The starting design is a 94-residue minibinder that lays three helices against the DNA-damage inducible protein DDI1-like protein from Leishmania. All structures and binding outcomes described here are computed, not measured.

Target sequence: MDERQLELQRRIYAQIQQQQIDENLANALEYTPEAFAKVTMLYVPCTINQVLVKAFVDSGAQNSIMNKRTAERCGLMRLVDVRMRGVAVGVGRQEICGRIHMTPVNLAGMYIPFAFYVIEDQAMDLIIGLDQLKRHQMMIDLKHNCLTIDNINVPFLPENDLPALAALGDDENAMHAPRHQDPATTATTASNPAAPVLSEGERQARIEGFMTVSGITDPTQAAELLEAADWNPNVAAALLFDT

Starting binder sequence: SEEERRRRQERKFLEEFLEELQEAVEEIYEYYRENPGELFEDDEEFFEYYLELFKNLLEHFKEQGFLSTYTDERLERAIEYFENWLRELIRRNQ

Modelled complex:
């Protein structure tokens, strides 16, 4: 069988396959038209350093990720811990610029501390993954079409406000302007984690460790701060800084 | 009052920042000690790198209008606390 005959066979087979696909589509449109209603990707608007970012909400991503272009646009590159490339797990090792350990992100007027990896070749500007969704106890409310944080609802962006990559097969109409929202609502407190029960020896070790790191010389003062902080040294230190 | 609420919010922000950064730094220190010469030449370079990163992040928060209830003296206390924490991390692993 010569090469021309092989190519003709491939063309015929492709045409038959396409016809079967077209028939399946026509049947689906006739019997289940609701299945072809456009399903929009879940985006929320946020700002970082007064720069609008449309964040993709992805509970299937283990880590939150920002592309390098967006990190540069937000002025975040000097905050990138490049040494975190050596321990990045679950992100992939190629194209990692590093990690931003924390930056405030404004969501619907509420500032939320986010951490994320910066990836060089990532099409989406910012992905809010499971790490930050769980850390901040966020809820994806598909009934009300919003991301809920601390009883504040952040509506998902409507189709006409999505970035071009989120609109399947309709990129020529993807126009949007940055929107700027002022913070207006006070955030409520986070949930309280279960405190471990400490032995007397464990409490004494924490007092001594906290005195060493904080510079407090009075063990009674250190113990009072730790007790008020549920024995968390960083909480105790934050209380100390408040004086 | 609103000032007290803002102070509590900023205190919680700083404690979360400390916890997040400390966890990452401990992980990096463990890796660096197990893989000599890959990330840092010695403990001094490790120490200087993370102390400077901490200062840069605090400056970033302040520029964004966070930590507005924190005087320069309180910020210096936070820096000293993190510095001492880094020294203790290194000392424990000698």
């Amino acid at each position: 069988m010569d090469e021309r005959q092989l190519e003709l066979q491939r063309r015929i087979y492709a045409q038959i396959q396409q016809q079967q696909i077209d028939e399946n589509l026509a049947n689906a449109l006739e019997y289940t038209p609701e299945a072809f209603a456009k399903v929009t990707m879940l985006y929320v608007p946020c700002t970082i350093n007064q720069v609008l970012v449309k964040a993709f909400v992805d509970s299937g991503a283990q880590n939150s990720i920002m592309n390098k272009r967006t990190a540069e646009r937000c002025g975040l590159m000097r905050l990138v811990d490049v040494r975190m490339r050596g321990v990045a797990v679950g992100v992939g090792r190629q194209e990692i610029c590093g990690r931003i350990h924390m930056t405030p992100v404004n969501l619907a007027g509420m500032y939320i501390p986010f951490a994320f990896y910066v990836i060089e070749d990532q099409a989406m500007d910012l992905i809010i993954g499971l790490d930050q969704l769980k850390r901040h106890q966020m809820m994806i409310d598909l009934k009300h079409n919003c991301l809920t944080i601390d009883n504040i609802n952040v509506p998902f962006l409507p189709e006409n406000d999505l970035p071009a990559l989120a609109a399947l097969g309709d990129d020529e109409n993807a126009m949007h302007a940055p929107r700027h929202q002022d913070p207006a609502t006070t955030a409520t407190t986070a949930s309280n984690p279960a405190a471990p029960v400490l032995s007397e020896g464990e409490r004494q070790a924490r007092i001594e460790g906290f005195m060493t790191v904080s510079g407090i010389t009075d063990p009674t003062q250190a113990a009072e701060l730790l007790e008020a902080a549920d024995w968390n040294p960083n909480v105790a230190a934050a209380l100390l800084f408040d004086t | 009052s609103e000032e007290e609420r803002r102070r509590r919010q900023e205190r919680k922000f700083l404690e979360e920042f400390l916890e997040e950064l400390q966890e990452a730094v401990e992980e990096i220190y463990e890796y660096y000690r197990e893989n000599p010469g890959e990330l840092f030449e010695d403990d001094e370079e490790f120490f200087e790198y993370y102390l400077e990163l901490f200062k840069n992040l605090l400056e970033h928060f302040k520029e964004q209008g966070f930590l507005s209830t924190y005087t320069d003296e309180r910020l210096e206390r936070a820096i000293e606390y993190f510095e001492n924490w880094l020294r203790e991390l290194i000392r424990r692993n000698q």

The binder's first helix touches the target around Met102 and Asn234. Its second follows the target stretch from Arg78 to Arg83, and its third sets Tyr81 among target Phe210, Val213, Ala237 and Phe241. Each step makes a mutation in the best binder so far, called the reference.

Q: Binder Phe40, in a loop, rests against target Arg83. Should the Phe40Tyr variant be expected to bind worse than the reference?

A: No, it is predicted to bind about as well, and Phe40 stays. Tyr40 finds no steady contact and the binder shifts. Its Arg5 and Arg8 form salt bridges with target Asp150, while its Arg11 and Phe13 lose some packing, so gains and losses may cancel.

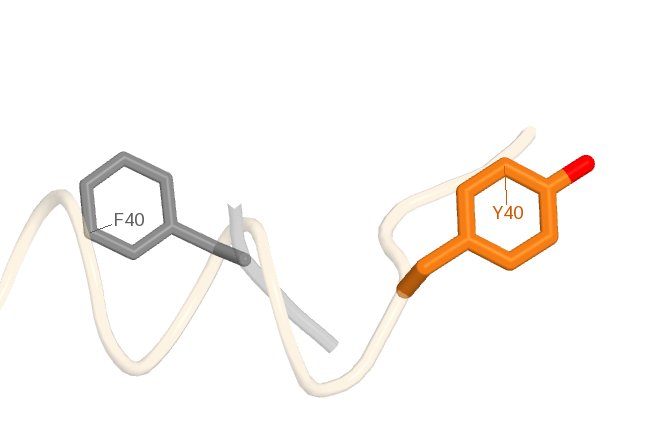
Phe40Tyr, with the old binder laid onto the new pose, the old side chain gray and the new one orange; target residues, blue in close-ups, are too distant to appear here. Throughout, dashed lines are the polar contacts of just the one model drawn; some don't hold up in repeat predictions, and the text doesn't count them.

Q: Binder Glu63, in helix 2, forms a salt bridge with target Arg78. How does Glu63Lys alter predicted recognition of the target?

A: Predicted recognition is essentially unchanged, so the reference stands. Lys63 puts a positive charge near target Arg78, and binder Arg74 and Tyr81 lose hydrogen bonds to the target backbone. The contacts do not explain why this is tolerated.

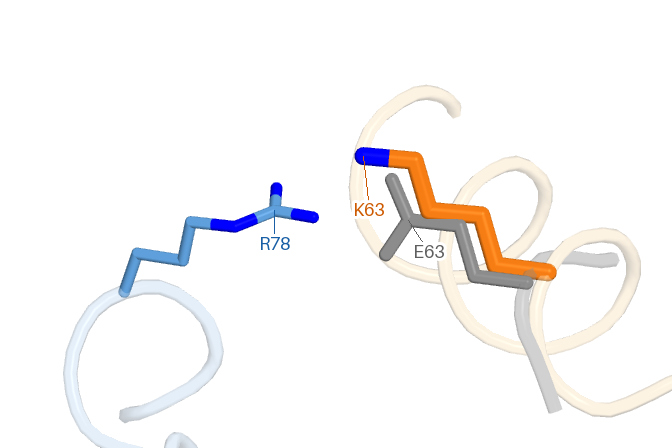
Glu63Lys beside target Arg78.

Q: Binder Gln22, in helix 1, hydrogen-bonds to target Asn234. Is the Gln22Leu variant predicted to bind more tightly than the reference?

A: No, predicted binding is far weaker, and the mutation is dropped. The variant cannot be placed reliably on the target, so its contacts are unknown. Leucine cannot replace the glutamine amide's hydrogen bond, which suggests that this polar pairing helps anchor the binder.

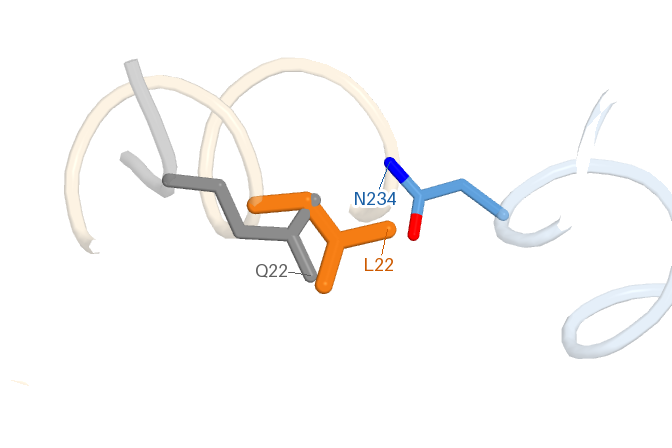
Gln22Leu near target Asn234, with the variant laid onto the earlier design's pose.

Q: Binder Leu57, in helix 2, lies against target Leu79. Does the Leu57Val variant lose predicted affinity?

A: No, it gains predicted affinity and becomes the reference. Val57 still touches target Leu79. Binder Glu59 gains a salt bridge to target Arg78 and binder Glu27 meets target Ala184, although binder His60 and Gln64 lose hydrogen bonds. The shorter side chain may let the helix settle differently, but the local contact alone does not explain the gain.

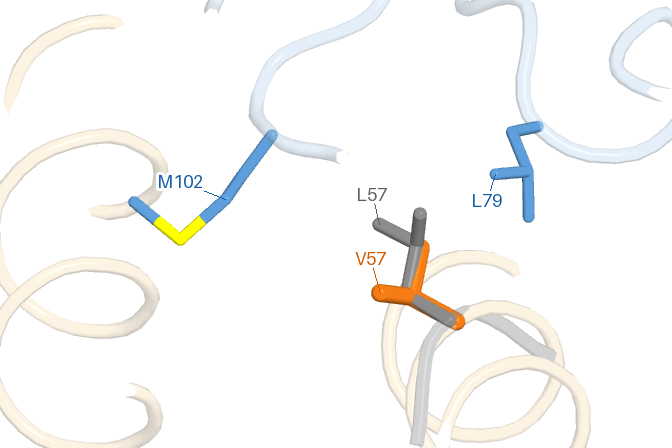
Leu57Val with target Leu79 and Met102.

Q: Binder Glu20, in helix 1, makes salt bridges with target Arg99 and Arg135. If I introduce Glu20Val, does predicted binding go down?

A: No, it is predicted to go up, and Val20 joins Val57 in the reference. Val20 and nearby binder Ala24 now pack against target His101, while binder Glu59 and His60 lean on target Arg78. Binder Glu27 and Arg74 give up some packing. A compact nonpolar group probably suits this spot better than a carboxylate, whose salt bridges may not repay the cost of shedding water.

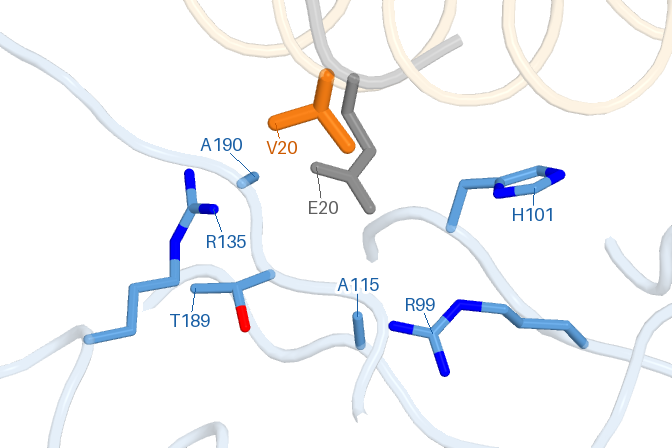
Glu20Val with target Arg99, His101 and Arg135.

Q: Binder Glu15, in helix 1, touches target Val235 and Ala238. What does Glu15Lys do to computed binding?

A: Nothing notable; computed binding holds steady and Glu15 is retained. Lys15 lies against target Asn234 and Val235, and binder Arg74 regains contact with target Phe241. Position 15 seems to pack through its carbon chain, with the sign of the charge mattering little.

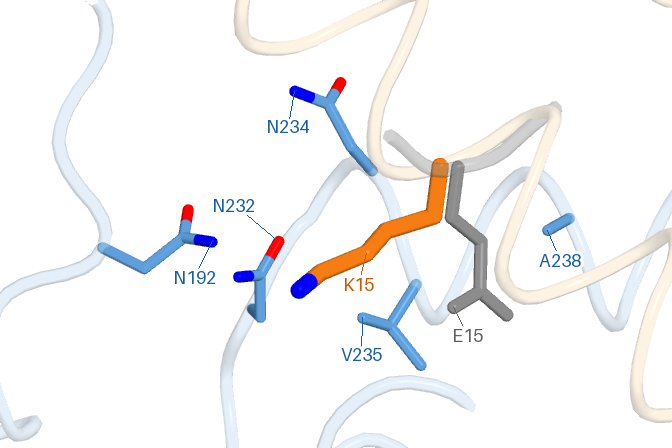
Glu15Lys with target Asn234, Val235 and Ala238.

Q: Binder Glu27, in helix 1, only grazes target Thr188. In deciding what to keep, should we expect Glu27Leu to bind worse than the reference?

A: No, the prediction is about the same, and the mutation is not carried forward. Leu27 meets target Pro183, Ala184 and Ala187, while binder Arg74 trades its salt bridge with target Asp242 for a backbone hydrogen bond. This target stretch, rich in alanine and threonine, may be too flexible to reward extra packing.

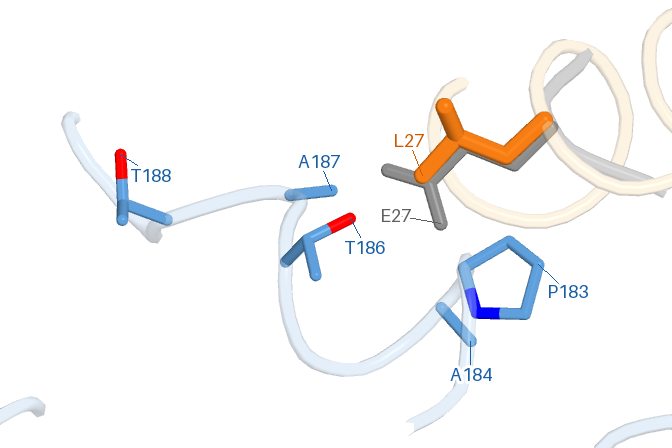
Glu27Leu with target Pro183, Ala184, Ala187 and Thr188.

Q: Binder Gln64, in helix 2, sits against target Asn49. How does Gln64Ser alter modelled recognition?

A: Modelled recognition is much the same, and Gln64 remains. The short serine hardly reaches target Asn49, and binder His60 loses its hydrogen bond to that residue. Contacts with this target loop residue appear to contribute little.

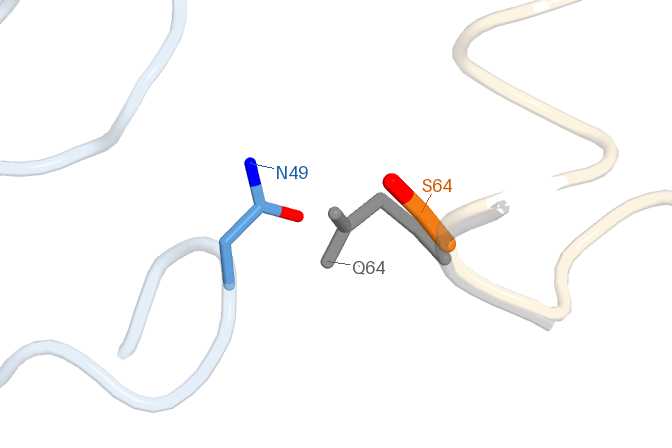
Gln64Ser beside target Asn49.

Q: Binder Leu18, in helix 1, contacts target Asn234. Is the Leu18His variant expected to bind more tightly than the reference?

A: No, predicted binding is essentially unchanged, so Leu18 stays. His18 keeps the contact with target Asn234, though some packing is lost elsewhere, including that of binder Leu14 on target Phe241. Position 18 apparently accepts a polar side chain of similar bulk.

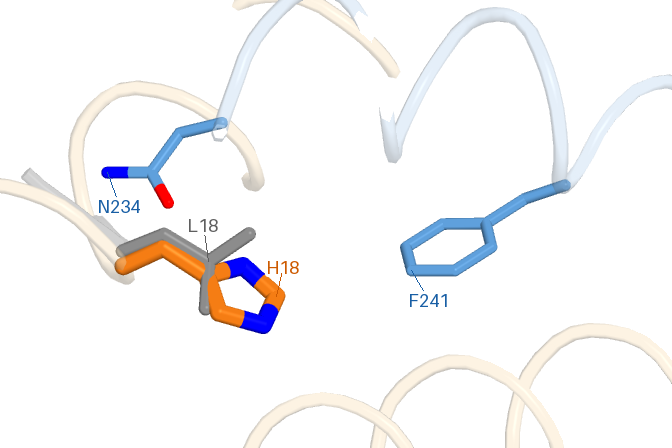
Leu18His with target Asn234 and Phe241.

Q: Binder Val57, in helix 2, rests on target Leu79. Does the Val57Tyr variant lose computed affinity?

A: No, computed affinity rises, and the reference now carries Tyr57 with Val20. Tyrosine keeps the packing and hydrogen-bonds to the backbone of target Leu79 and His101. Binder Leu53 also reaches target Leu79. Since both valine and tyrosine outrank leucine, size alone is no explanation; the likely advantage here is a rigid ring that delivers a hydroxyl to the target backbone.

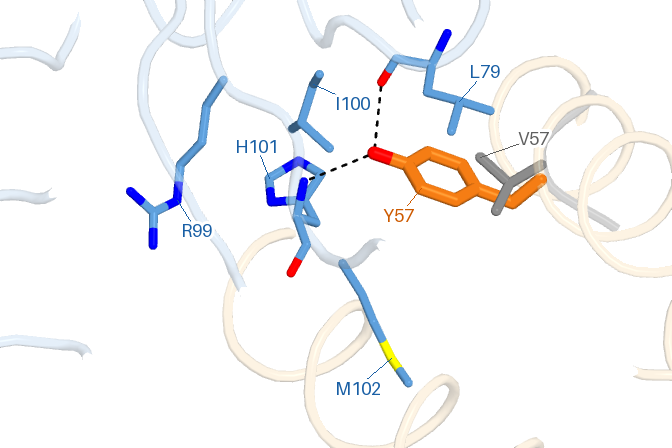
Val57Tyr with target Leu79, Ile100, His101 and Met102.

Q: Binder Tyr31, in helix 1, covers target Gly86 and Val87 and hydrogen-bonds to the glycine's backbone. If I introduce Tyr31Leu, does predicted binding drop?

A: No, it is predicted to hold steady, and the reference is unchanged. Leu31 touches only target Val87, while binder Glu23 picks up target Ala187. Nonpolar contact may be enough here, so not every tyrosine hydroxyl seems equally valuable.

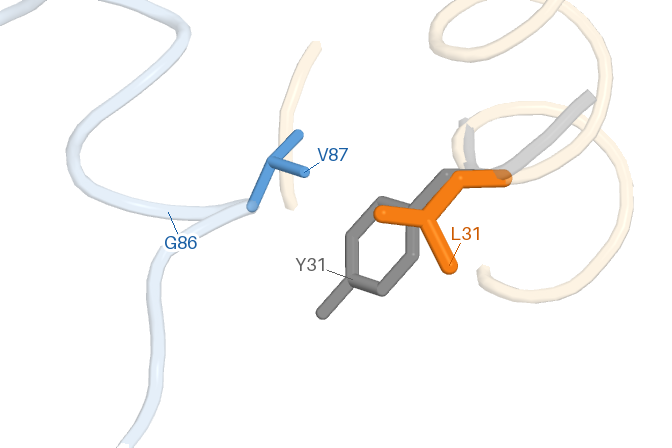
Tyr31Leu with target Gly86 and Val87.

Q: Binder His60, in helix 2, hydrogen-bonds to target Asn49 and touches target Leu79. What does His60Phe do to modelled binding?

A: Very little; modelled binding stays level and His60 is kept. Phe60 packs against target Asn49, Leu76 and Leu79, while binder Gln64 takes over hydrogen bonding to the asparagine. These contacts may offset the lost histidine bond.

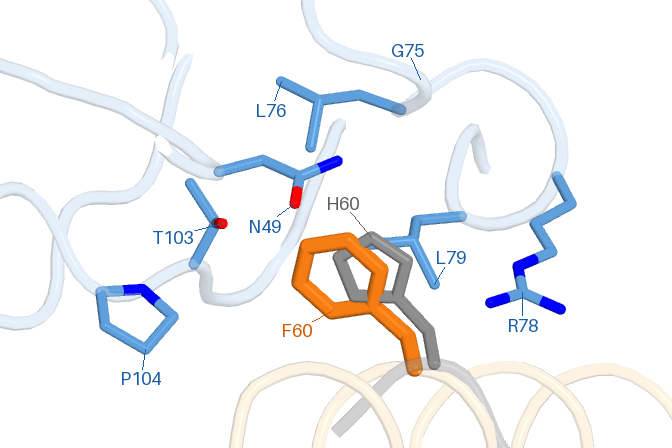
His60Phe with target Asn49, Leu76 and Leu79.

Q: Binder Arg77, in helix 3, lies on target Phe241 and hydrogen-bonds to the backbone of target Thr243. Should we expect Arg77Gln to bind worse than the reference?

A: No, it is predicted to bind about equally, and Arg77 stays. Gln77 retains the contact with target Phe241 without the hydrogen bond, suggesting that neither that bond nor the charge is essential.

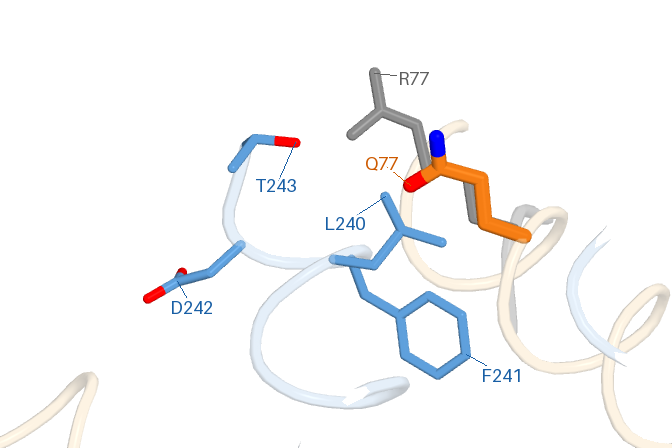
Arg77Gln with target Phe241 and Thr243.

Q: How does Arg77Met, replacing the same binder arginine beside target Phe241 and Thr243, alter predicted recognition?

A: Predicted recognition is about the same, so the reference stands. Met77 packs against target Leu240 as well as Phe241. Arginine, glutamine and methionine all reach that phenylalanine, which may be all this position needs.

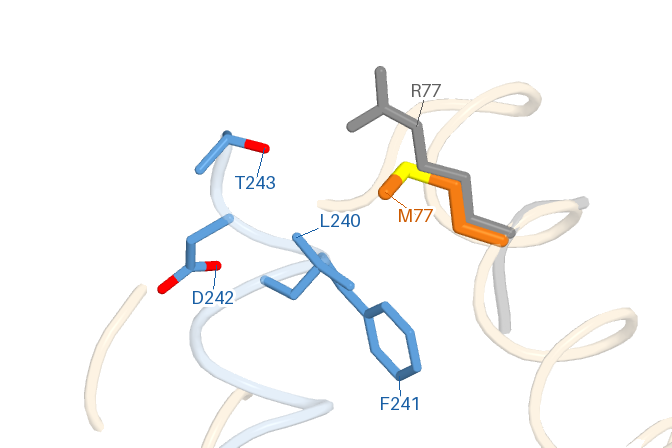
Arg77Met with target Leu240, Phe241 and Thr243.

Q: Binder Glu45, in helix 2, forms a salt bridge with target Arg83. Is the Glu45Asp variant predicted to bind more tightly than the reference?

A: No, predicted binding hardly changes, and Glu45 remains. Asp45 preserves the salt bridge, and binder Glu19 gains a hydrogen bond to target Asn234. The flexible target arginine can probably accommodate either length of acid.

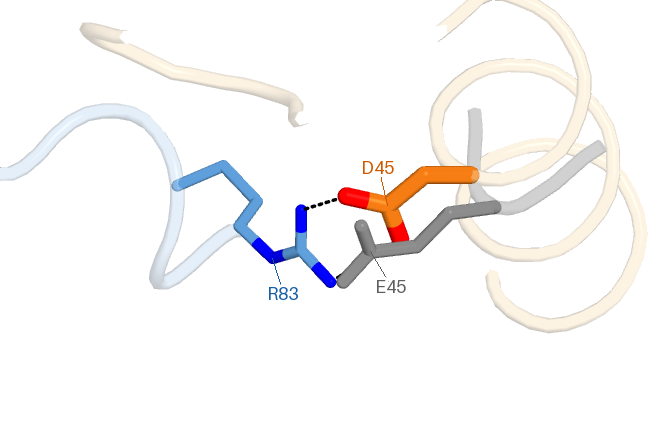
Glu45Asp beside target Arg83.

Q: Binder His60 still hydrogen-bonds to target Asn49 and rests on target Leu79. Does the His60Ser variant lose predicted affinity?

A: No, predicted affinity is preserved, though the mutation is not adopted. Ser60 keeps only the contact with target Leu79, while binder Glu27 gains a hydrogen bond to target Thr186. With histidine, phenylalanine and serine faring alike, position 60 appears to need neither a ring nor its hydrogen bond.

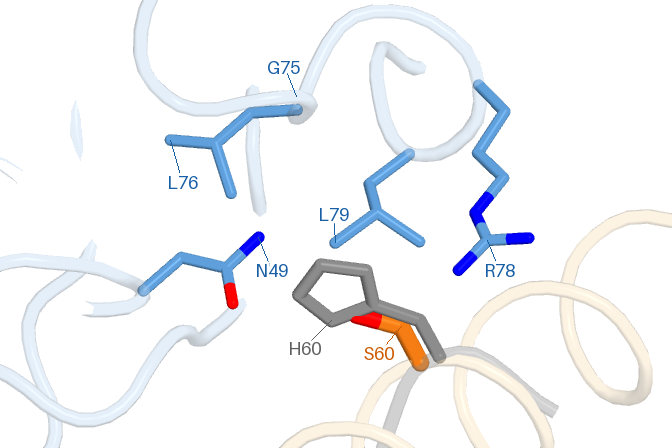
His60Ser with target Asn49, Leu76 and Leu79.

The best design overall carries Glu20Val and Leu57Tyr, the latter reached by way of valine. It is predicted to bind far better than the start, and its interface is modelled with confidence.

Final binder sequence: SEEERRRRQERKFLEEFLEVLQEAVEEIYEYYRENPGELFEDDEEFFEYYLELFKNYLEHFKEQGFLSTYTDERLERAIEYFENWLRELIRRNQ

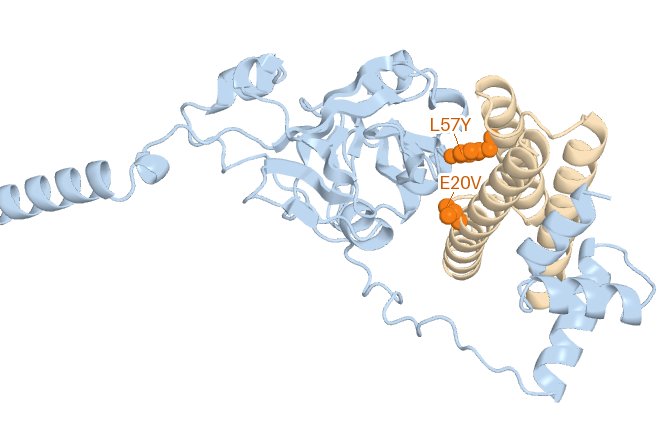
The final complex, with the target pale blue, the binder pale orange and the changed side chains, Val20 and Tyr57, as orange spheres.

Against this target, the predictions favor a small nonpolar side chain at binder position 20, facing target His101, and a tyrosine at 57 that packs against target Leu79 while hydrogen-bonding to the target backbone. They also favor keeping binder Gln22 paired with target Asn234; leucine there is the clearest thing to avoid.

The modelled interface also rests on binder Phe13, Phe17, Phe61 and Phe66 around target Met102 and Pro104, binder Tyr49 and Tyr50 at target Asp81, and binder Tyr81 by target Phe210 and Phe241, although no step tests these aromatic residues. Binder positions 15, 18, 27, 31, 40, 45, 60, 63, 64 and 77 tolerate the mutations tried without predicted gain, so extra nonpolar contact or a salt bridge should not by itself be taken as a sign of a better design.